A small protein binding an extended, largely nonpolar surface has to solve two chemical problems at once: it must fit side chains against the greasy patches, and it must find partners for the backbone groups and charges that it shields from water. Here the target is an actinomycete alpha/beta hydrolase, and the binder is a 72-residue miniprotein. All structures, and all judgments of whether binding rises, falls or holds, come from computation rather than measurement.

Target sequence: MAVESEGFETAVEFPGGRVENPVEIPKDQLGKAAEARLGDARFVLDELGRRGWNLDKVGMFGHSFGGFTAAEAMLDDQRIDAGMNMDGHLFTDLGEVAERGLDRPVFLYGRQEVKPGKTVEHSPFTDYDPTWGLFWKHQKGPKQSAVL

Starting binder sequence: GYALVPEFSRDGFTVILVFDDDLDEEEVAREILRSLYSSGEYADASPEERERFERYVRSAIRFFREQLEGRR

Modelled complex:
């Protein structure tokens, strides 16, 4: 979790959403971590609204587990208008977004790994991560994908 | 104005962006990237990894602008 400690009108730091140190989430606690991050997203949007911010145009993106969080949060909170998932697995045992799809724009941005004689792509069109293909099948809103 | 709410941990980061007509996309991209590299596991990113995250962040901002342009 990136934290902006100097606070400025263009950045907001929320104590409740800060992890003290870069901490690897134990595998058997990923479900609780996912729920906490969804709650943090709702809290941030609530707080920005209380501060008088115009929430007409909200995008959310994340990397890895944060990418799953961004996509799942869109299902949980209609105030998020568009999302980008950077290389995040869409855990079907922790969330519903892969099986339900979304009604708003989503970009699945994976990474490409080139090995001798082989290229591995994290995209909805390969077997590398079937949850991306599952999401792609059920996505009702605009959708895009690329690899980097 | 705009808001950047970076959340960061070893297992990835999440950012909420709030757009308006005056959003300085270049400045926001730089602020997000600075936050990612200031602490946590992303502080040790290689030059190649930093280039990748720069492309990711700038692509996210461009994608959202394109998708949300003209909304009210």
């Amino acid at each position: 979790m990136a934290v902006e400690s100097e606070g400025f009108e263009t950045a907001v730091e929320f104590p409740g959403g800060r992890v003290e140190n870069p901490v690897e989430i134990p595998k058997d606690q990923l479900g609780k971590a996912a729920e906490a991050r969804l709650g943090d997203a709702r809290f941030v949007l609530d707080e920005l609204g209380r501060r008088g911010w115009n929430l007409d145009k909200v995008g959310m993106f994340g990397h890895s587990f944060g990418g799953f969080t961004a996509a799942e949060a869109m299902l949980d909170d209609q105030r998020i208008d568009a999302g980008m998932n950077m290389d995040g697995h869409l855990f079907t045992d922790l969330g519903e977004v892969a099986e339900r799809g979304l009604d708003r724009p989503v970009f699945l941005y994976g990474r490409q790994e080139v090995k001798p004689g082989k290229t591995v792509e994290h995209s909805p069109f390969t077997d590398y991560d079937p949850t991306w293909g599952l999401f792609w099948k059920h996505q009702k809103g605009p959708k895009q994908s690329a690899v980097l | 104005g705009y808001a950047l709410v970076p959340e960061f941990s070893r297992d990835g980061f999440t950012v909420i962006l709030v757009f308006d007509d005056d959003l300085d996309e270049e400045e926001v991209a730089r602020e997000i990237l600075r936050s990612l590299y200031s602490s946590g596991e992303y502080a040790d990113a290689s030059p190649e990894e930093r280039e990748r995250f720069e492309r990711y962040v700038r692509s996210a901002i461009r994608f959202f602008r394109e998708q949300l342009e003209g909304r009210r």

The binder's second strand pairs with the target backbone from K57 to H63. Its first strand lies along the target helix bearing R37, D40 and V44, and its second helix covers the target's F61, M84, M86 and Y109. Each design below is made from, and compared with, the best so far, called the working design. All substitutions are in the binder.

## Design 1: E7K+E31Q

Predicted affinity for the E7K+E31Q variant goes up. In the first strand, E7 places a negative charge near the target's D40. K7 removes that repulsion, lies against target R37 and makes a backbone hydrogen bond with target G16. Q31, in the first helix, only grazes the target. Charge relief is the likelier explanation, although the substitutions are not tested separately. This becomes the working design.

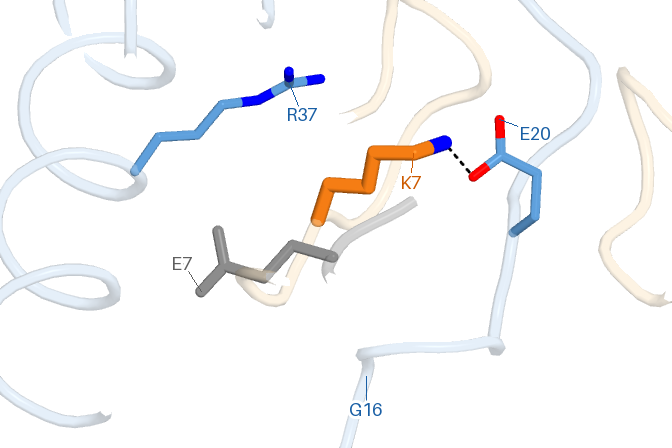
E7K near target G16, E20 and R37, with the old side chain in gray, the new one in orange and target residues in blue. Dashes in these pictures mark polar contacts in a single prediction; some don't hold up in repeat predictions, and the text doesn't count them.

## Design 2: R55M+R71K

R55M+R71K probably makes no difference to modelled binding. In the second helix, M55 rests on target L148 as R55 did, suggesting that this contact needs only a hydrocarbon stretch. Near the C-terminus, K71 forms a salt bridge with target D81, which R71 only brushed, but no net gain follows. Neither substitution is kept.

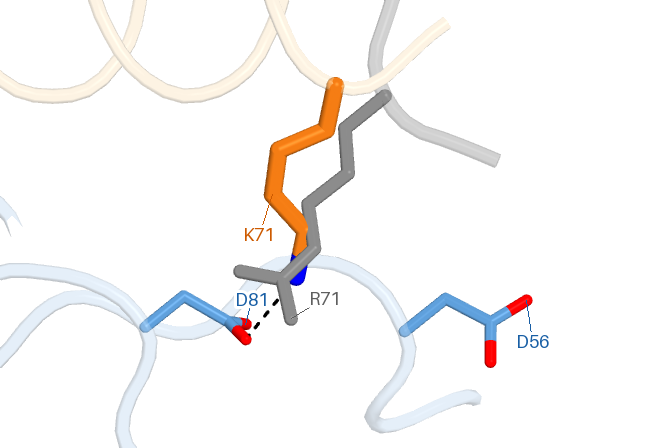
R71K with target D56 and D81.

## Design 3: A3I+V18L

The A3I+V18L pair is predicted to spare affinity for the target. I3, in the first strand, meets target L48 instead of V12. L18, in the second, retains target W53 and L55 and adds L48 and V58. The binder shifts, however, and its V5 and P6 leave target D40, which may offset the added packing. The working design stands.

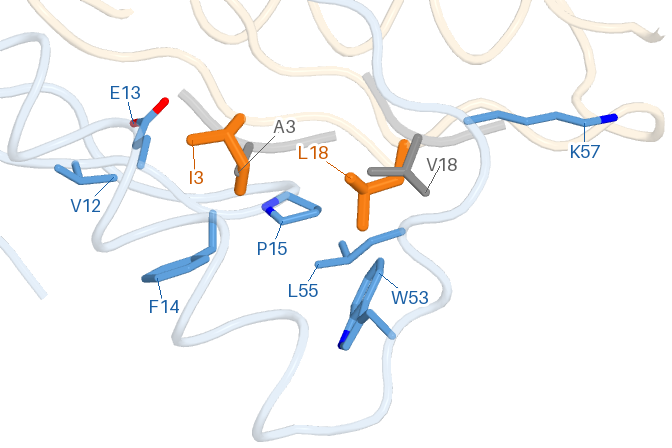
V18L and A3I amid target V12, F14, W53, L55 and K57.

## Design 4: A3L+I16Y+L23K

Within the binder, the A3L+I16Y+L23K change sharply decreases predicted affinity. I16, in the second strand, sits among the target's nonpolar V44, L45 and M60; Y16 trades L45 for A41 and brings a rigid ring and a hydroxyl into this greasy patch. L3 reaches target L48 and W53, while loop position 23 stays clear of the target. A poor fit of the tyrosine is plausible but unproven. The set is discarded.

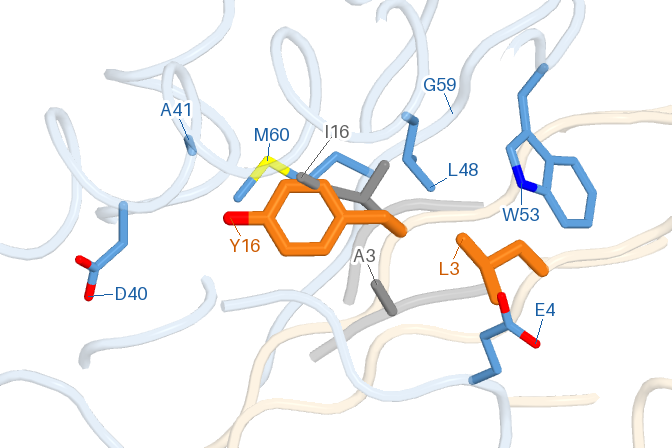
I16Y and A3L with target A41, L48, W53 and M60.

## Design 5: D11W+V28D

Predicted affinity for the D11W+V28D variant goes down. D11, in the loop between the strands, hydrogen-bonds to the backbone of target I25 and, through its own backbone, to target R37. W11 instead lies on target L30 and F65, with new backbone pairing, and the binder moves. The lost polar contacts may be responsible, though D28 could also disturb the first helix without touching the target. Neither is kept.

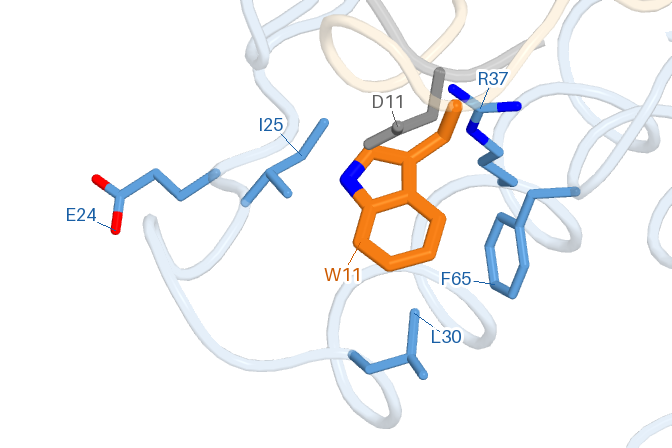
D11W among target I25, L30, R37 and F65.

## Design 6: Y56H+F64Y

Y56H+F64Y probably impairs binding severely, according to the models. Both sites are in the second helix. The smaller H56 keeps target Y109 and L148 but loses M86. Y64 hydrogen-bonds to the backbone of target G83 and M84, but gives up the packing of F64 against target G59, M60 and F61. Polar bonds appear to be poor payment for lost nonpolar contact here. The working design is unchanged.

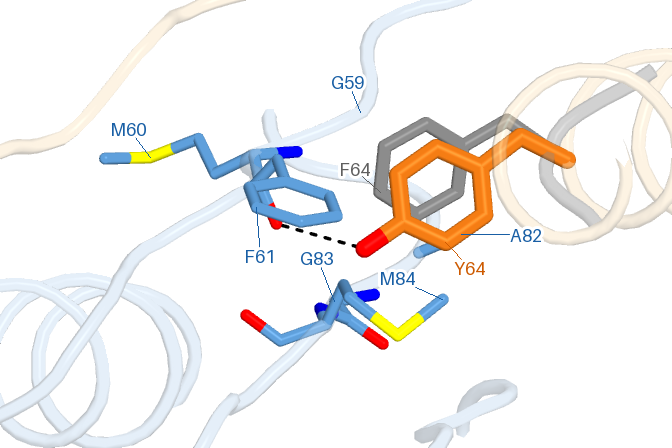
F64Y with target G59 to F61 and A82 to M84.

## Design 7: S39E+R52W

The S39E+R52W pair is expected to leave affinity about level. In the second helix, W52 removes the positive charge beside target R111 and rests on R111 and L148. In the first, E39 introduces a negative charge near target E9. One repulsion replaces another, so the effects may cancel. The pair is not adopted.

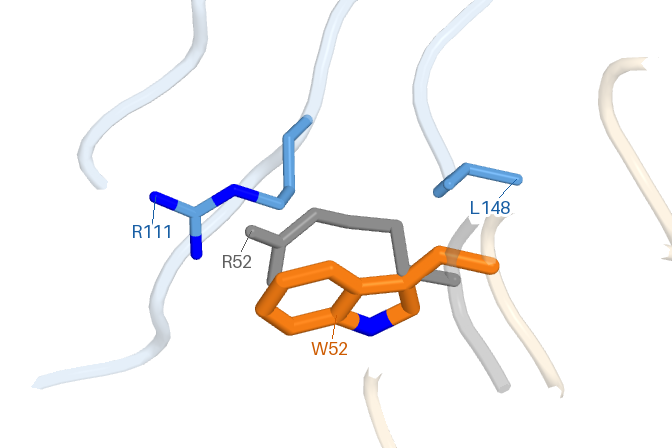
R52W beside target R111 and L148.

## Design 8: F13W+V28A+R71H

Within the binder, the F13W+V28A+R71H change increases predicted affinity. In the second strand, W13 preserves the contacts of F13 with target F61 and H63, while its larger ring leaves G62 and reaches M86. H71 lies on target K57 and hydrogen-bonds to D81 and the D56 backbone, replacing the glancing contacts of R71. A28 has no steady partner. As the binder resettles, its D11 forms a salt bridge with target R37. The gain may arise at either end of the interface, and all three substitutions enter the working design.

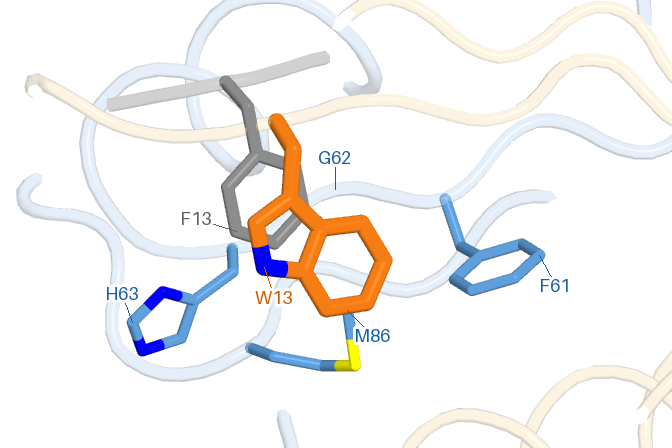
F13W with target F61, G62, H63 and M86.

## Design 9: A3R+Y56Q+S59A

Predicted affinity for the A3R+Y56Q+S59A variant falls. R3 still touches target W53, and A59, in the second helix, still touches target Y109. Y56 spans target H63, M86, Y109 and L148, whereas Q56 loses H63 and offers the others a flexible amide in place of a broad ring. That is the most evident cost, and the set is dropped.

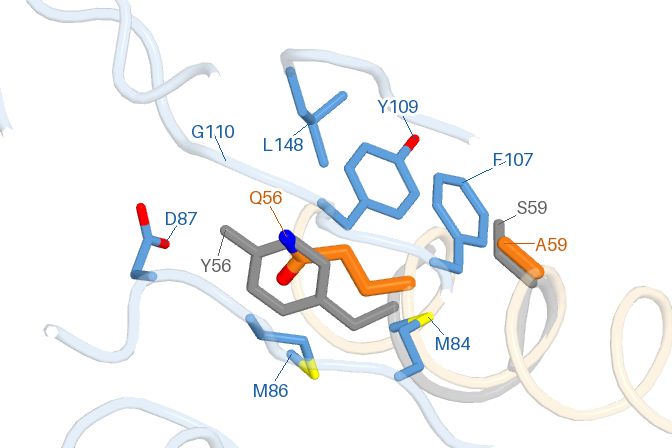
Y56Q and S59A near target M86, F107, Y109 and L148.

## Design 10: R10P+T14S+Y56Q

The models indicate that R10P+T14S+Y56Q probably weakens binding. In the second strand, T14 fits against target M60, G66 and T69; S14, lacking the methyl group, makes only a hydrogen bond to the G66 backbone. Q56 loses target H63 and L148. Loop position 10 has no steady contact as either residue. Thinner packing at 14 and 56 could explain the result. None is retained.

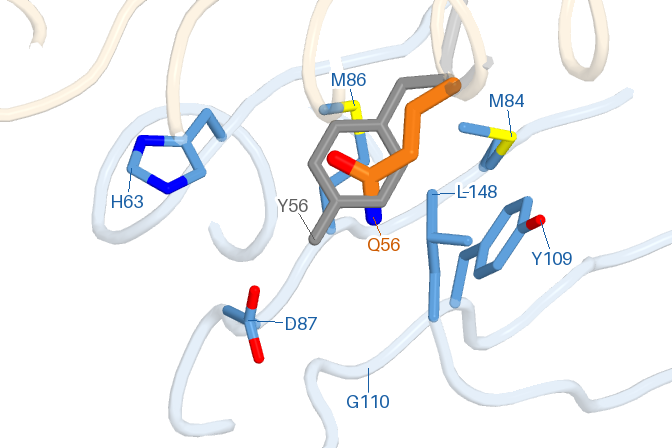
Y56Q with target H63, M86, Y109 and L148.

## Design 11: A3R+D11L+Y56Q

The A3R+D11L+Y56Q combination compromises predicted affinity. L11 contacts target L30 and F65 but cannot reproduce the salt bridge from D11 to target R37. R3 stays on target W53, and Q56 again loses target H63, though it hydrogen-bonds to the Y109 backbone. Because A3R and Y56Q also occur in design 9, the leucine's own cost is uncertain. The working design stays.

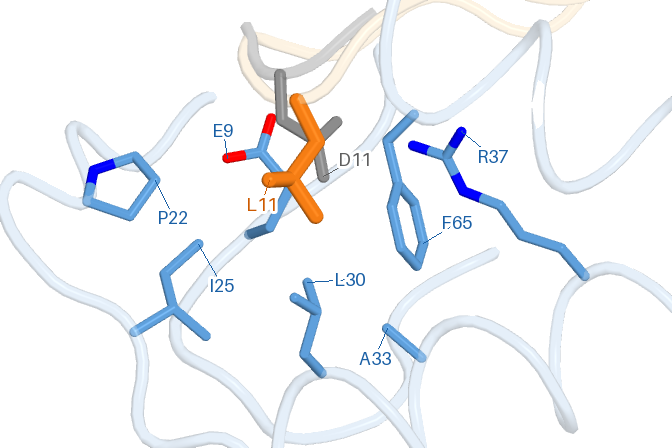
D11L near target I25, L30, R37 and F65.

## Design 12: F8Y+D20V+L68Y

Within the binder, the F8Y+D20V+L68Y change lowers computed affinity. Near the end of the second helix, L68 nestles against target K57, D81 and A82. Y68 loses A82 and hydrogen-bonds to the backbone of target V58 and G59. Y8, in the first strand, meets target G16, and loop position 20 remains out of contact. The binder shifts and loses its salt bridge to target R37, perhaps to accommodate a tyrosine. The set is dropped.

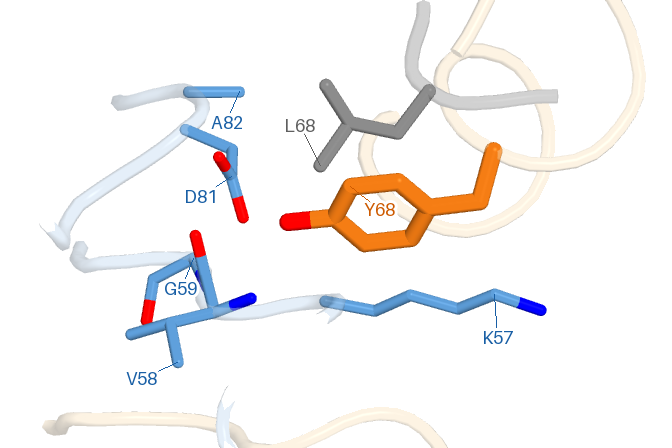
L68Y with target K57, V58, G59, D81 and A82.

## Design 13: S9N+E41R+R52Q

Predicted affinity for the S9N+E41R+R52Q variant declines. N9 preserves the first strand's hydrogen bond to target R37, and loop residue R41 merely skims target E13. Q52 relieves the repulsion with target R111 but also stops packing against it, and the first strand slips off target W53 and V44. These contacts reveal no clear cause. Nothing is carried forward.

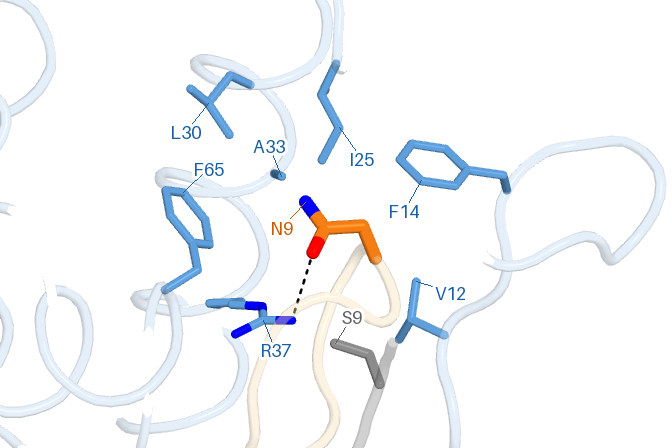
S9N near target L30, A33, R37 and F65.

## Design 14: R10P+T14S

R10P+T14S probably impairs modelled binding. P10 touches target P22, while S14 again hydrogen-bonds to the target's G66 backbone and forfeits the packing on M60 and T69. This is design 10 without Y56Q, so the pair is unfavorable even with Y56 intact. The missing methyl and the proline's constraint on the loop are both possible causes. The pair is set aside.

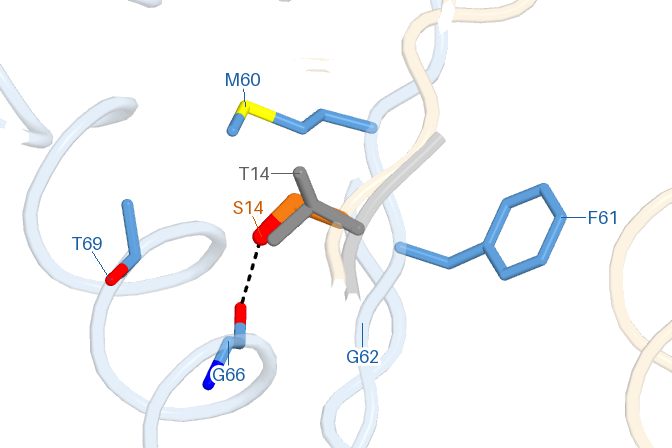
T14S with target M60, G66 and T69.

## Design 15: A3L+T14E+F19I

The A3L+T14E+F19I combination is predicted to reduce affinity. E14 retains the threonine's contacts and forms a salt bridge with target R37, but the binder's D11 loses its own, so the pairing is only transferred. L3 leaves target W53. At the end of the second strand, I19 keeps its backbone bond to target K57 but loses the packing that F19 supplied. With several possible costs and little gained, the working design remains.

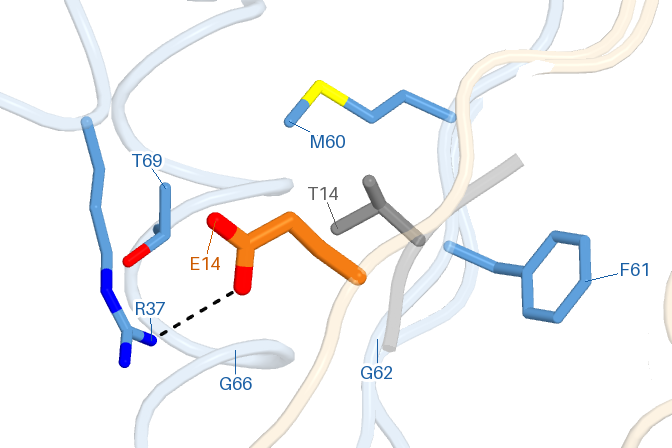
T14E with target R37, M60, G66 and T69.

## Design 16: F8K+Y56E

Within the binder, the F8K+Y56E change decreases expected affinity. K8 only brushes target N21, P22 and V23. E56 gains a salt bridge with target R111, but loses H63 and places a carboxylate beside M86, Y109 and L148. Stripping water from that charge may cost more than the bridge returns, adding to the loss of the ring. Neither is kept.

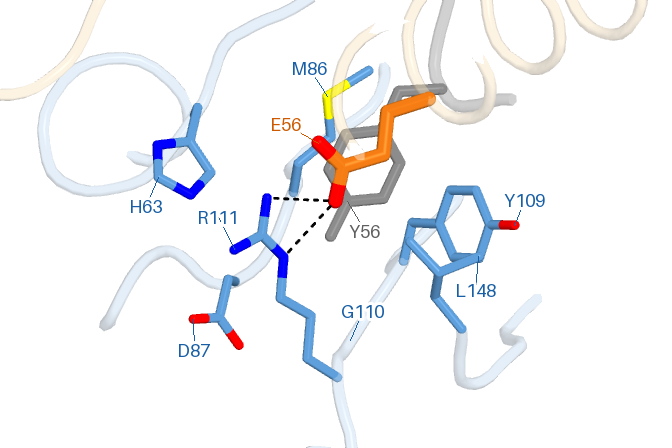
Y56E with target H63, M86, Y109, R111 and L148.

## Design 17: T14S+Y56Q

Predicted affinity for the T14S+Y56Q variant drops. S14 once more exchanges packing for a hydrogen bond to the target's G66 backbone, and Q56 touches target M84 but loses H63. The proline of design 10 is therefore unnecessary for a loss, which supports the inference that smaller, more polar side chains fit one or both sites poorly. The working design holds.

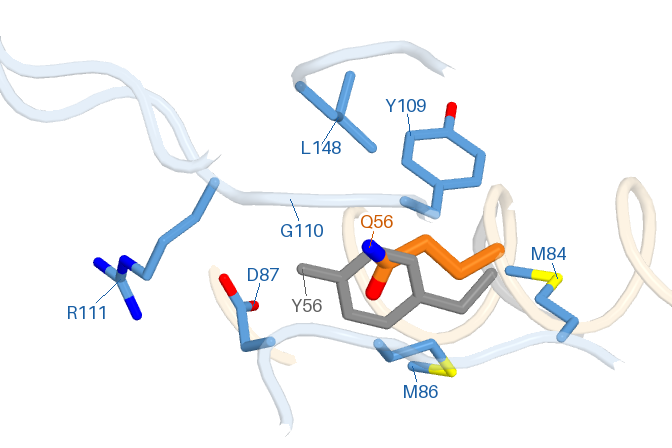
Y56Q near target M84, M86, Y109 and L148.

## Design 18: G12S+Y56Q+H71G

G12S+Y56Q+H71G probably impairs binding greatly in the models. At the start of the second strand, S12 adds hydrogen bonds to target R37 and the G66 backbone, where glycine made only light contact. Q56 loses target H63, and G71 abandons target D56, K57 and D81. The loss exceeds that of the other Y56Q designs, pointing to the missing histidine, crowding at position 12, or both. The set is discarded.

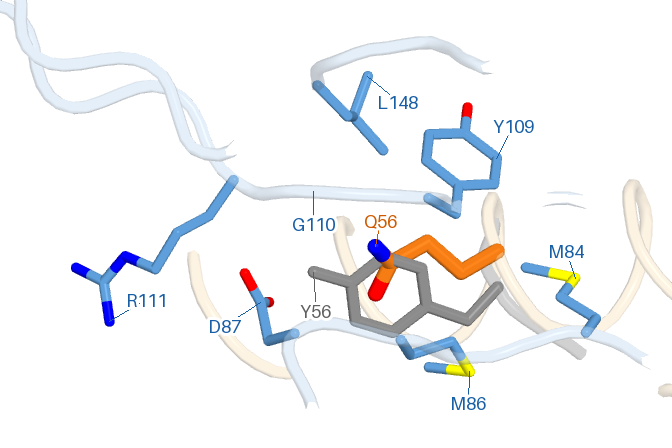
Y56Q with target M86, Y109, R111 and L148.

## Design 19: K7F+G70T

The K7F+G70T pair is predicted to preserve affinity. F7 lies on target D40 and V44, which K7 scarcely reached, and T70, near the C-terminus, hydrogen-bonds to target K57. Elsewhere, binder T14, V18 and I32 each lose some packing. Since phenylalanine is tolerated, any benefit of E7K more likely came from removing the acid than from adding a base. Neither substitution is adopted.

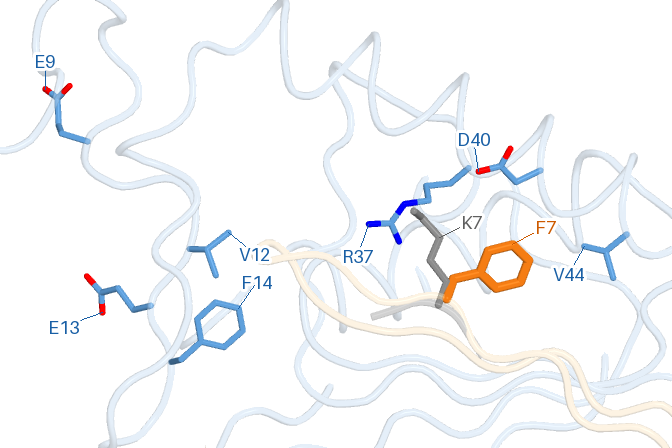
K7F near target V12, R37, D40 and V44.

## What the target asks of a binder

The best design overall is design 8, which carries E7K+F13W+V28A+E31Q+R71H. It is predicted to bind better than the starting sequence, with a confidently modelled interface.

Final binder sequence: GYALVPKFSRDGWTVILVFDDDLDEEEAARQILRSLYSSGEYADASPEERERFERYVRSAIRFFREQLEGHR

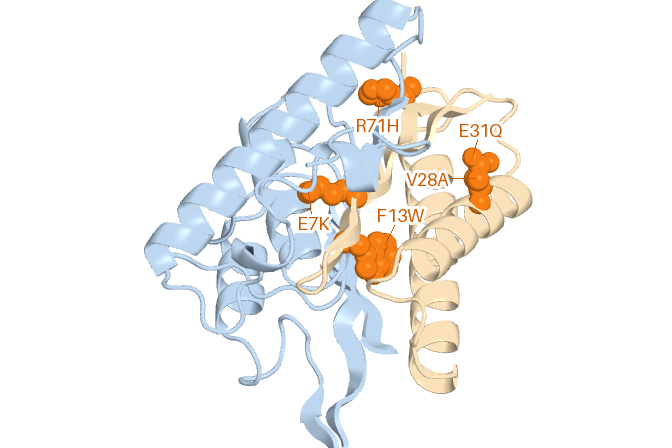
The final complex, with the target in pale blue, the binder in pale orange and side chains that differ from the start as orange spheres.

The predictions favor a binder whose residues 13 to 19 pair with the target backbone from K57 to H63, flanked by closely fitted, mostly nonpolar side chains. They favor a large aromatic at 13 to cover target F61, H63 and M86, threonine at 14 against M60 and T69, and isoleucine at 16 against V44 and M60. On the second helix, the preferred binder residues are Y56 across target H63, M86, Y109 and L148, F64 against F61, and L68 beside A82. At the margins, the models favor binder D11 paired with target R37, H71 near target D81, and a nonacidic residue at 7, near target D40.

The predictions argue against replacing the ring at 56 with a smaller polar group, putting tyrosine at 16, 64 or 68, or stripping away the polar side chains at 11 and 71. Because every substitution was made alongside others, these preferences are inferences. Their common theme is that a new hydrogen bond or salt bridge seldom improves predicted binding when it comes at the expense of existing packing.